How can a binder grip a surface that is greasy in the middle and charged around the edge? That is the problem posed by RelE, a bacterial translation repressor. At this site, helices and a strand present hydrophobic side chains bordered by both acidic and basic ones.

Target sequence: MSYTVVLTNPAKKQIRKLPRSVQEQIIFMLEGLSEDPRPYHSTKLVGHQTAWRIKVGQYRVIYDIFDAELVVSVVRAAHRREVYR

Starting nanobody sequence: QVQLQESGGGLEQPGGSLRLSCATSGVTFPLHSMGWYRQAPGKQRELVATFRLFLGGEYADFVEGRFTISRDNAKNTVYLQMNGLRPEDTAVYYCHAAHYDRRSRERVDYWGQGTQVTVSS

Co-folded model of the target and the binder:
Amino acid sequence: MSYTVVLTNPAKKQIRKLPRSVQEQIIFMLEGLSEDPRPYHSTKLVGHQTAWRIKVGQYRVIYDIFDAELVVSVVRAAHRREVYR
Amino acid sequence: QVQLQESGGGLEQPGGSLRLSCATSGVTFPLHSMGWYRQAPGKQRELVATFRLFLGGEYADFVEGRFTISRDNAKNTVYLQMNGLRPEDTAVYYCHAAHYDRRSRERVDYWGQGTQVTVSS
């Protein structure tokens, strides 16, 4: 069972602003979400029905999981101090 | 065994166009990037354009909108449409691909043999 991983346009813009090595780590992590959208090191966000967070160094990637559609939608990527603003 | 094969190079006049192709074989995993580097005599190999998983196409500044990278997912082939060619674009163009091995978590790079692009002065 495989999920389709898609990025919102804002998430793409945010990722492109990050250091290149972080961008590569994020791409690697996102590719893995297609097979396992809830890896061991991911965290469900309290107060949200579908939103999850995963850490990449000092950065956080926020995504929604839609199990019925088999879709992961990446909505935000930012430094940990800015990701919830 | 992953192999990359370039084609489409040749001799052109300034302002002319060429379309490079890079076909892949032996790929059983998602490629995190596919794209093109170039190397002129006496210079270091430099990125021209790359198509990145999830992020799409990116270009070196010197491309200045003249080149377009595209991908045919069904054929595992990436293309570089080169318009407005200049003598300084003369170089060997190498196809490049990369993936991250999930087991080792290491980046693995693959290179083609290169195709010569020559733009007369």

Numbering runs sequentially along each chain, with no antibody scheme, and every substitution is in the binder. All structures and outcomes here are computed, and none has been confirmed by experiment.

At the start, the binder's CDR2 loop lays L53, F54 and L55 against the target's hydrophobic patch, with R52 and E58 near target R20. CDR1 and CDR3 meet the helix around target F28. This design is the current lead until another outperforms it.

## Step 1: F54P/G57K

Problem: Does F54P/G57K gain or lose affinity relative to the current lead?

Solution: It loses a great deal of predicted affinity. F54 packs against target V5, L7, I27, L30 and E31, whereas proline reaches only L7 and L30. Neighboring L53 also loses its contacts. K57, like glycine, merely grazes target R16, so the missing ring is the likelier cause.

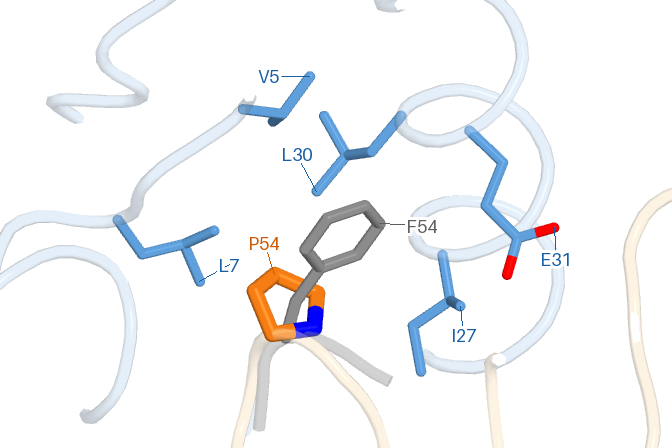
F54P beside target V5, L7, I27, L30 and E31, with the old side chain gray, the new one orange and target residues blue. In every panel, a dashed line is a polar contact in that particular model; the text goes by what most predictions agree on, which may be fewer bonds.

## Step 2: S33R

Problem: Would S33R bind better or worse than the current lead?

Solution: Worse, by prediction. In CDR1, serine has no lasting contact. Arginine forms a salt bridge with target E24 but approaches the like charge of target R20, and binder R52, L55 and Y100 each lose a packing contact. Here the costs apparently outweigh the bridge.

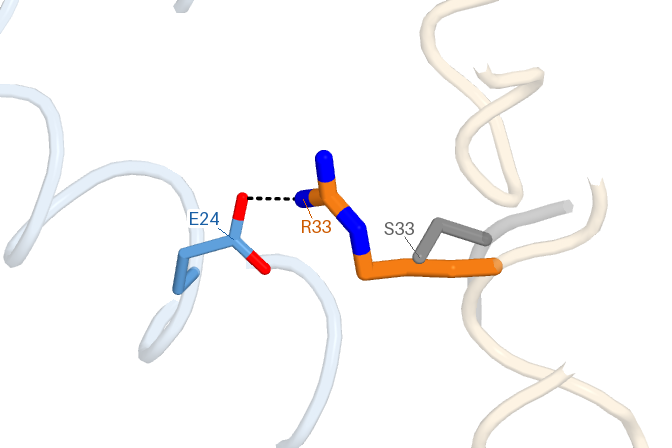
S33R with target E24.

## Step 3: Y100I

Problem: How does Y100I change affinity?

Solution: It raises predicted affinity and becomes the current lead. This CDR3 tyrosine lies against target E24 and F28, while isoleucine touches only F28. A smaller aliphatic group may fit beside that ring more comfortably, though the contacts alone do not explain the gain.

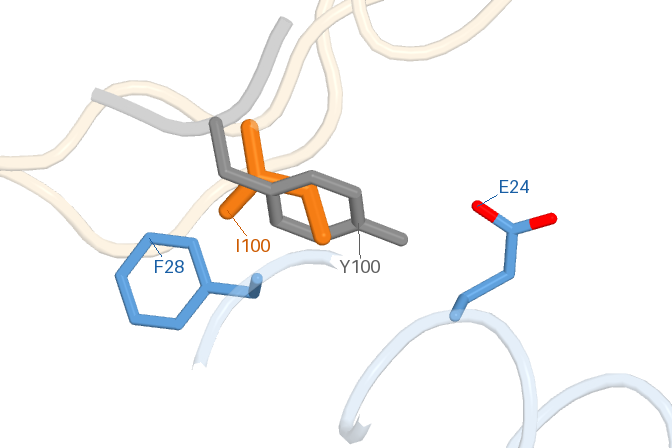
Y100I with target E24 and F28.

## Step 4: P30T/M34L

Problem: Does P30T/M34L hurt binding?

Solution: No, it is predicted to help, and both substitutions carry forward. Threonine rests on target E31 as proline did, position 34 stays off the interface, and binder L53 regains contact with E31. CDR1 may settle differently, but neither substitution can be credited alone.

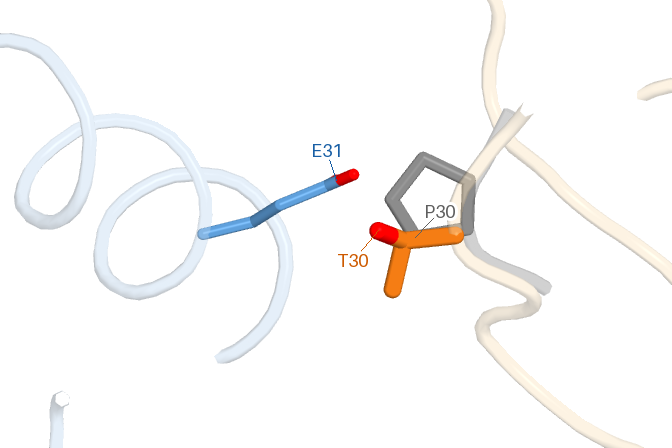
P30T with target E31.

## Step 5: G57E/H99R/R105E

Problem: Is G57E/H99R/R105E an upgrade?

Solution: No, it is a sideways move in modelled binding, so the current lead stays. Position 57 still brushes target R16, position 99 remains out of contact, and E105 leans on target F28 as arginine did. Charge seems to matter little here, unless the effects cancel.

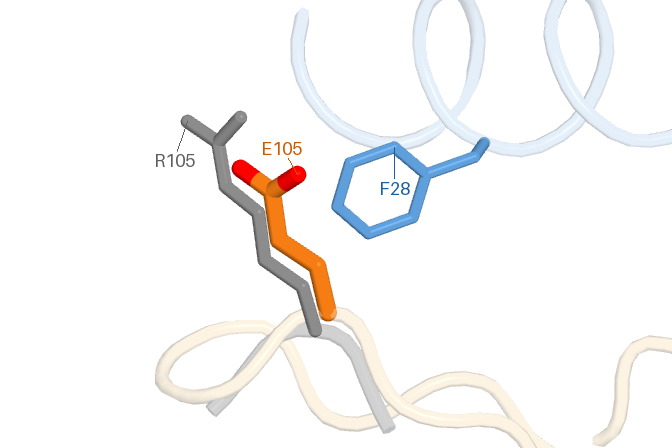
R105E with target F28.

## Step 6: L53Q

Problem: Is L53Q a good or bad idea for binding?

Solution: Bad, since predicted binding drops. Leucine spans target I27 and E31, but glutamine holds only I27, and binder T30 and H32 lose packing too. A polar amide probably supports this cluster less well.

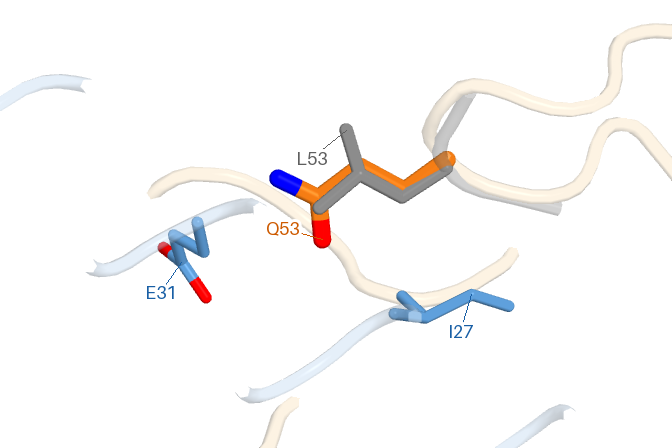
L53Q with target I27 and E31.

## Step 7: H32Y/R52N/G57Q

Problem: Does H32Y/R52N/G57Q gain or lose affinity?

Solution: It loses heavily in the prediction. H32 packs on target I27, F28 and E31 and hydrogen-bonds to E31, while tyrosine keeps only I27. The short N52 gives up arginine's contact with target R20 and hydrogen bond to Q23. Q57 makes no lasting contact. Either lost hydrogen bond could matter.

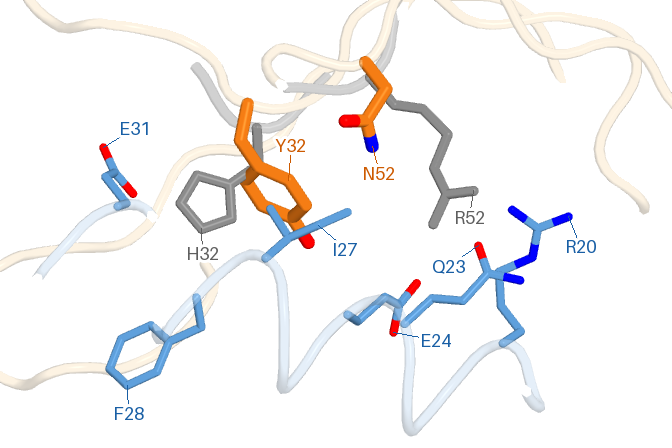
R52N and H32Y with target R20, Q23, E24, I27, F28 and E31.

## Step 8: L53R/R102S/R107Y

Problem: Would L53R/R102S/R107Y bind better or worse?

Solution: Far worse, as modelled. R102 lies against target F28, hydrogen-bonds to its backbone and pairs with E31, whereas serine only grazes F28. Y107 drops arginine's salt bridge to target E24, and R53 keeps I27 but loses E31. Stripping charge partners from both glutamates plausibly contributes.

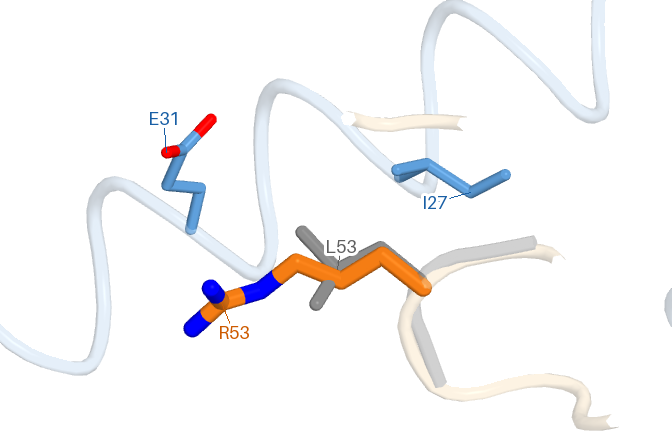
L53R with target I27 and E31.

## Step 9: S33R/S104T

Problem: How does S33R/S104T change affinity?

Solution: It leaves predicted affinity about the same and is not kept. R33 again pairs with target E24 near R20, while binder H32 and R52 lose some packing. Position 104 stays clear of the target. The milder result than in step 2 may reflect the changed surroundings.

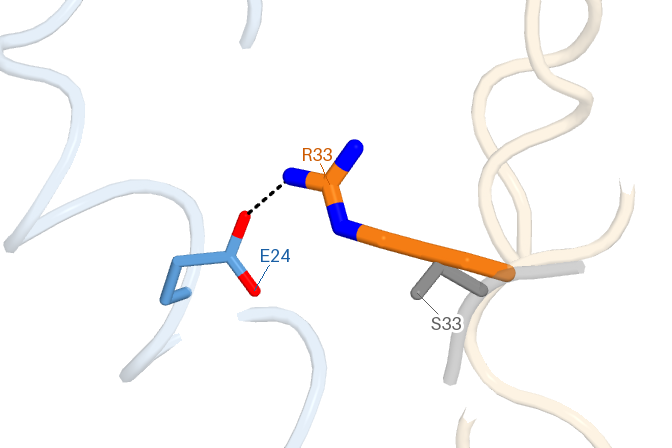
S33R with target E24.

## Step 10: G56S/R107Y

Problem: Does G56S/R107Y hurt binding?

Solution: Yes, predicted binding weakens. Glycine only skims target R16. S56 gains a backbone hydrogen bond to it, but binder L55 loses its own, along with its packing on target I27. Y107 also forfeits the E24 salt bridge. Either loss could be responsible.

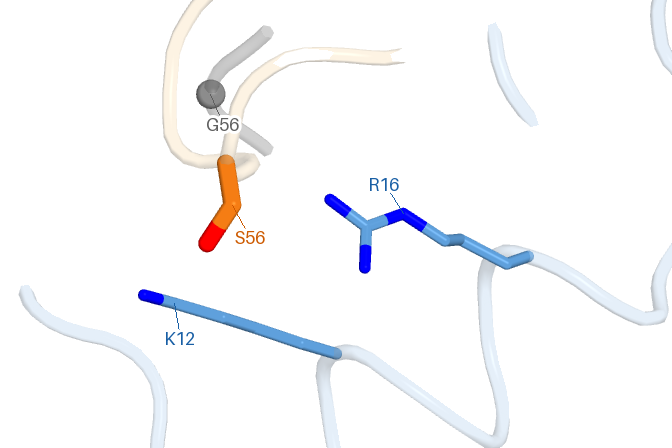
G56S with target K12 and R16.

## Step 11: S33R/G57A/I100V

Problem: Is S33R/G57A/I100V an upgrade?

Solution: Yes, it is a predicted upgrade and becomes the current lead. R33 bridges to target E24, V100 retains isoleucine's contact with F28, and A57 sits clear of R16. Binder R52 is no longer close to target R16, possibly easing repulsion. Given steps 2 and 9, the gain cannot be assigned to R33 alone.

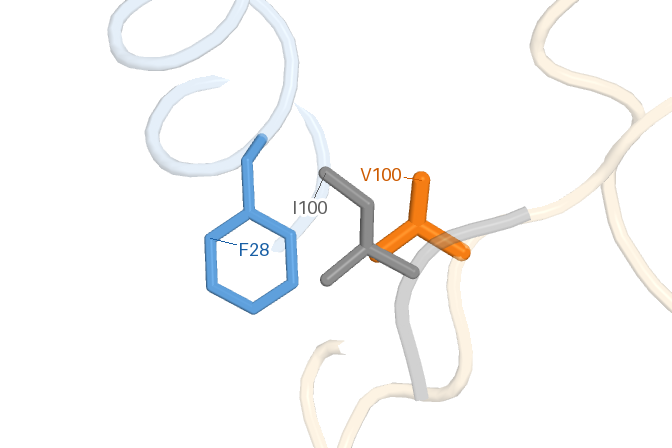
I100V with target F28.

## Step 12: L53D

Problem: Is L53D a good or bad idea for binding?

Solution: Bad, with a steep fall in predicted binding. Aspartate abandons target I27 and places a negative charge beside E31, which loses its salt bridge to binder R102. Repulsion probably compounds the lost hydrophobic contact.

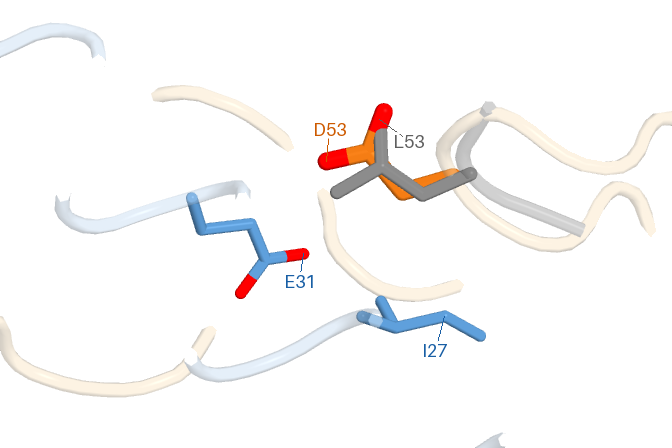
L53D with target I27 and E31.

## Step 13: R52L/V100I/S104T

Problem: Does R52L/V100I/S104T gain or lose affinity?

Solution: Its computed affinity falls sharply. R52 hydrogen-bonds to target Q23 and pairs with E24, and leucine can do neither. Binder R33 also loses its bridge to E24, although R107 gains one. I100 still meets target F28 and T104 touches nothing, making R52L the main suspect.

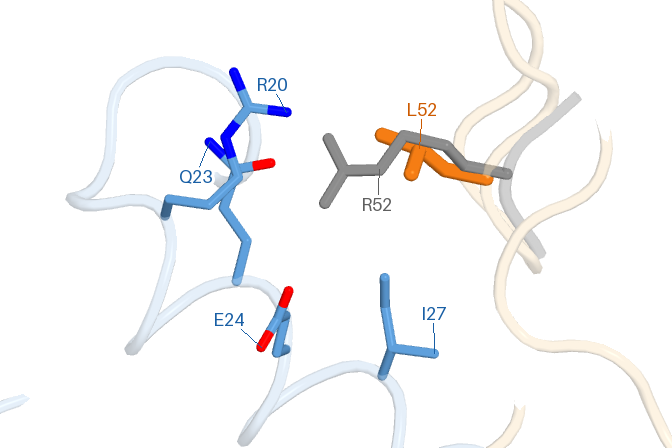
R52L with target R20, Q23, E24 and I27.

## Step 14: H32W/R52N

Problem: Would H32W/R52N bind better or worse?

Solution: Much worse, by prediction. Tryptophan loses histidine's hold on target F28 and E31, and N52 trades arginine's bonds to Q23 and E24 for contact with I27. The binder shifts on the target, and L53 loses its packing. The larger ring may not fit, but the two effects cannot be separated.

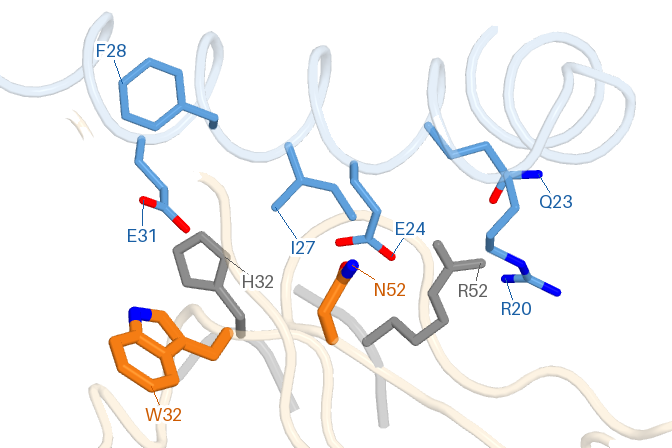
R52N and H32W with target R20, Q23, E24, I27, F28 and E31.

## Step 15: L53I

Problem: How does L53I change affinity?

Solution: It lowers predicted affinity. Isoleucine loses target E31 and scarcely reaches I27, and binder L55 also loses I27. Because these residues are isomers, leucine's shape appears to matter along with its hydrophobicity.

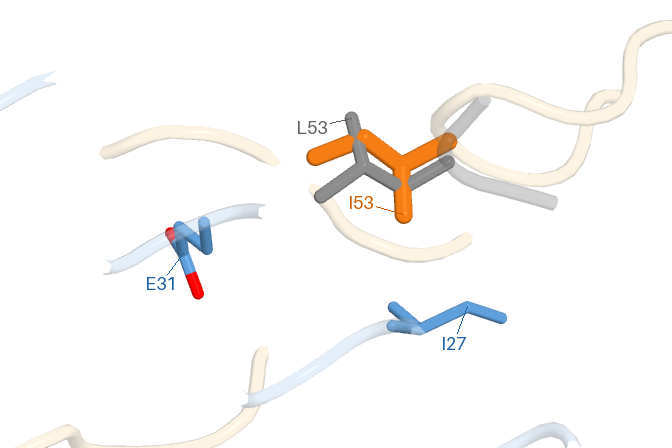
L53I with target I27 and E31.

## Step 16: T30I/R52L/V100Y

Problem: Does T30I/R52L/V100Y hurt binding?

Solution: Yes, severely in the prediction. I30 packs more closely than threonine on target E31, and Y100 keeps F28 while adding a hydrogen bond to E24. L52, however, again forfeits the bonds to Q23 and E24. That loss probably contributes, as may restoring the tyrosine disfavored in step 3.

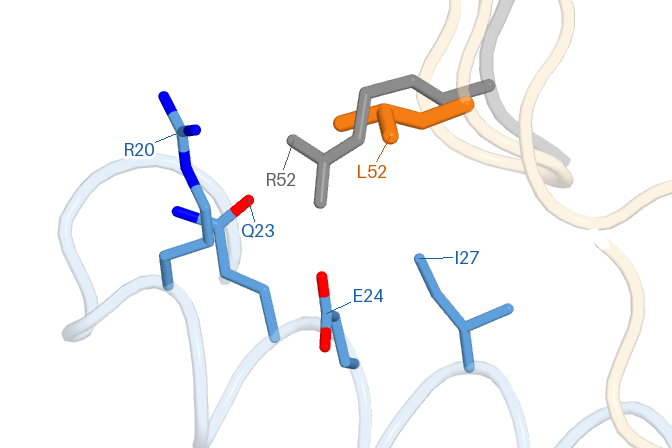
R52L with target R20, Q23, E24 and I27.

## What the target wants

The best design is that of step 11, carrying P30T/S33R/M34L/G57A/Y100V. It is predicted to bind far better than the start, with a confidently modelled interface.

Final sequence: QVQLQESGGGLEQPGGSLRLSCATSGVTFTLHRLGWYRQAPGKQRELVATFRLFLGAEYADFVEGRFTISRDNAKNTVYLQMNGLRPEDTAVYYCHAAHVDRRSRERVDYWGQGTQVTVSS

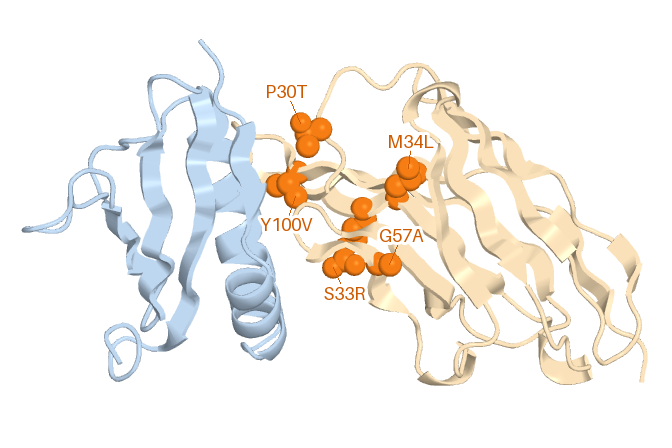
The final complex, with the target pale blue, the binder pale orange and side chains that differ from the start as orange spheres.

The predictions favor a hydrophobic CDR2 center: F54 across target V5, L7, I27 and L30, L55 against K12, I15 and I27, and leucine specifically at 53. Beside target F28, they favor a compact aliphatic residue at binder position 100.

Around this center, they favor matched polar partners: binder H32 and R102 for target E31, R52 for Q23 and E24, and E58 for R20. The evidence for H32, R52 and R102 comes from combined substitutions, and E58 and L55 are never varied. R33 can also pair with target E24, but its value depends on context.

The changes to avoid, on these predictions, are an acid at 53, proline at 54, larger rings at 32, and loss of the arginines at 52 and 102.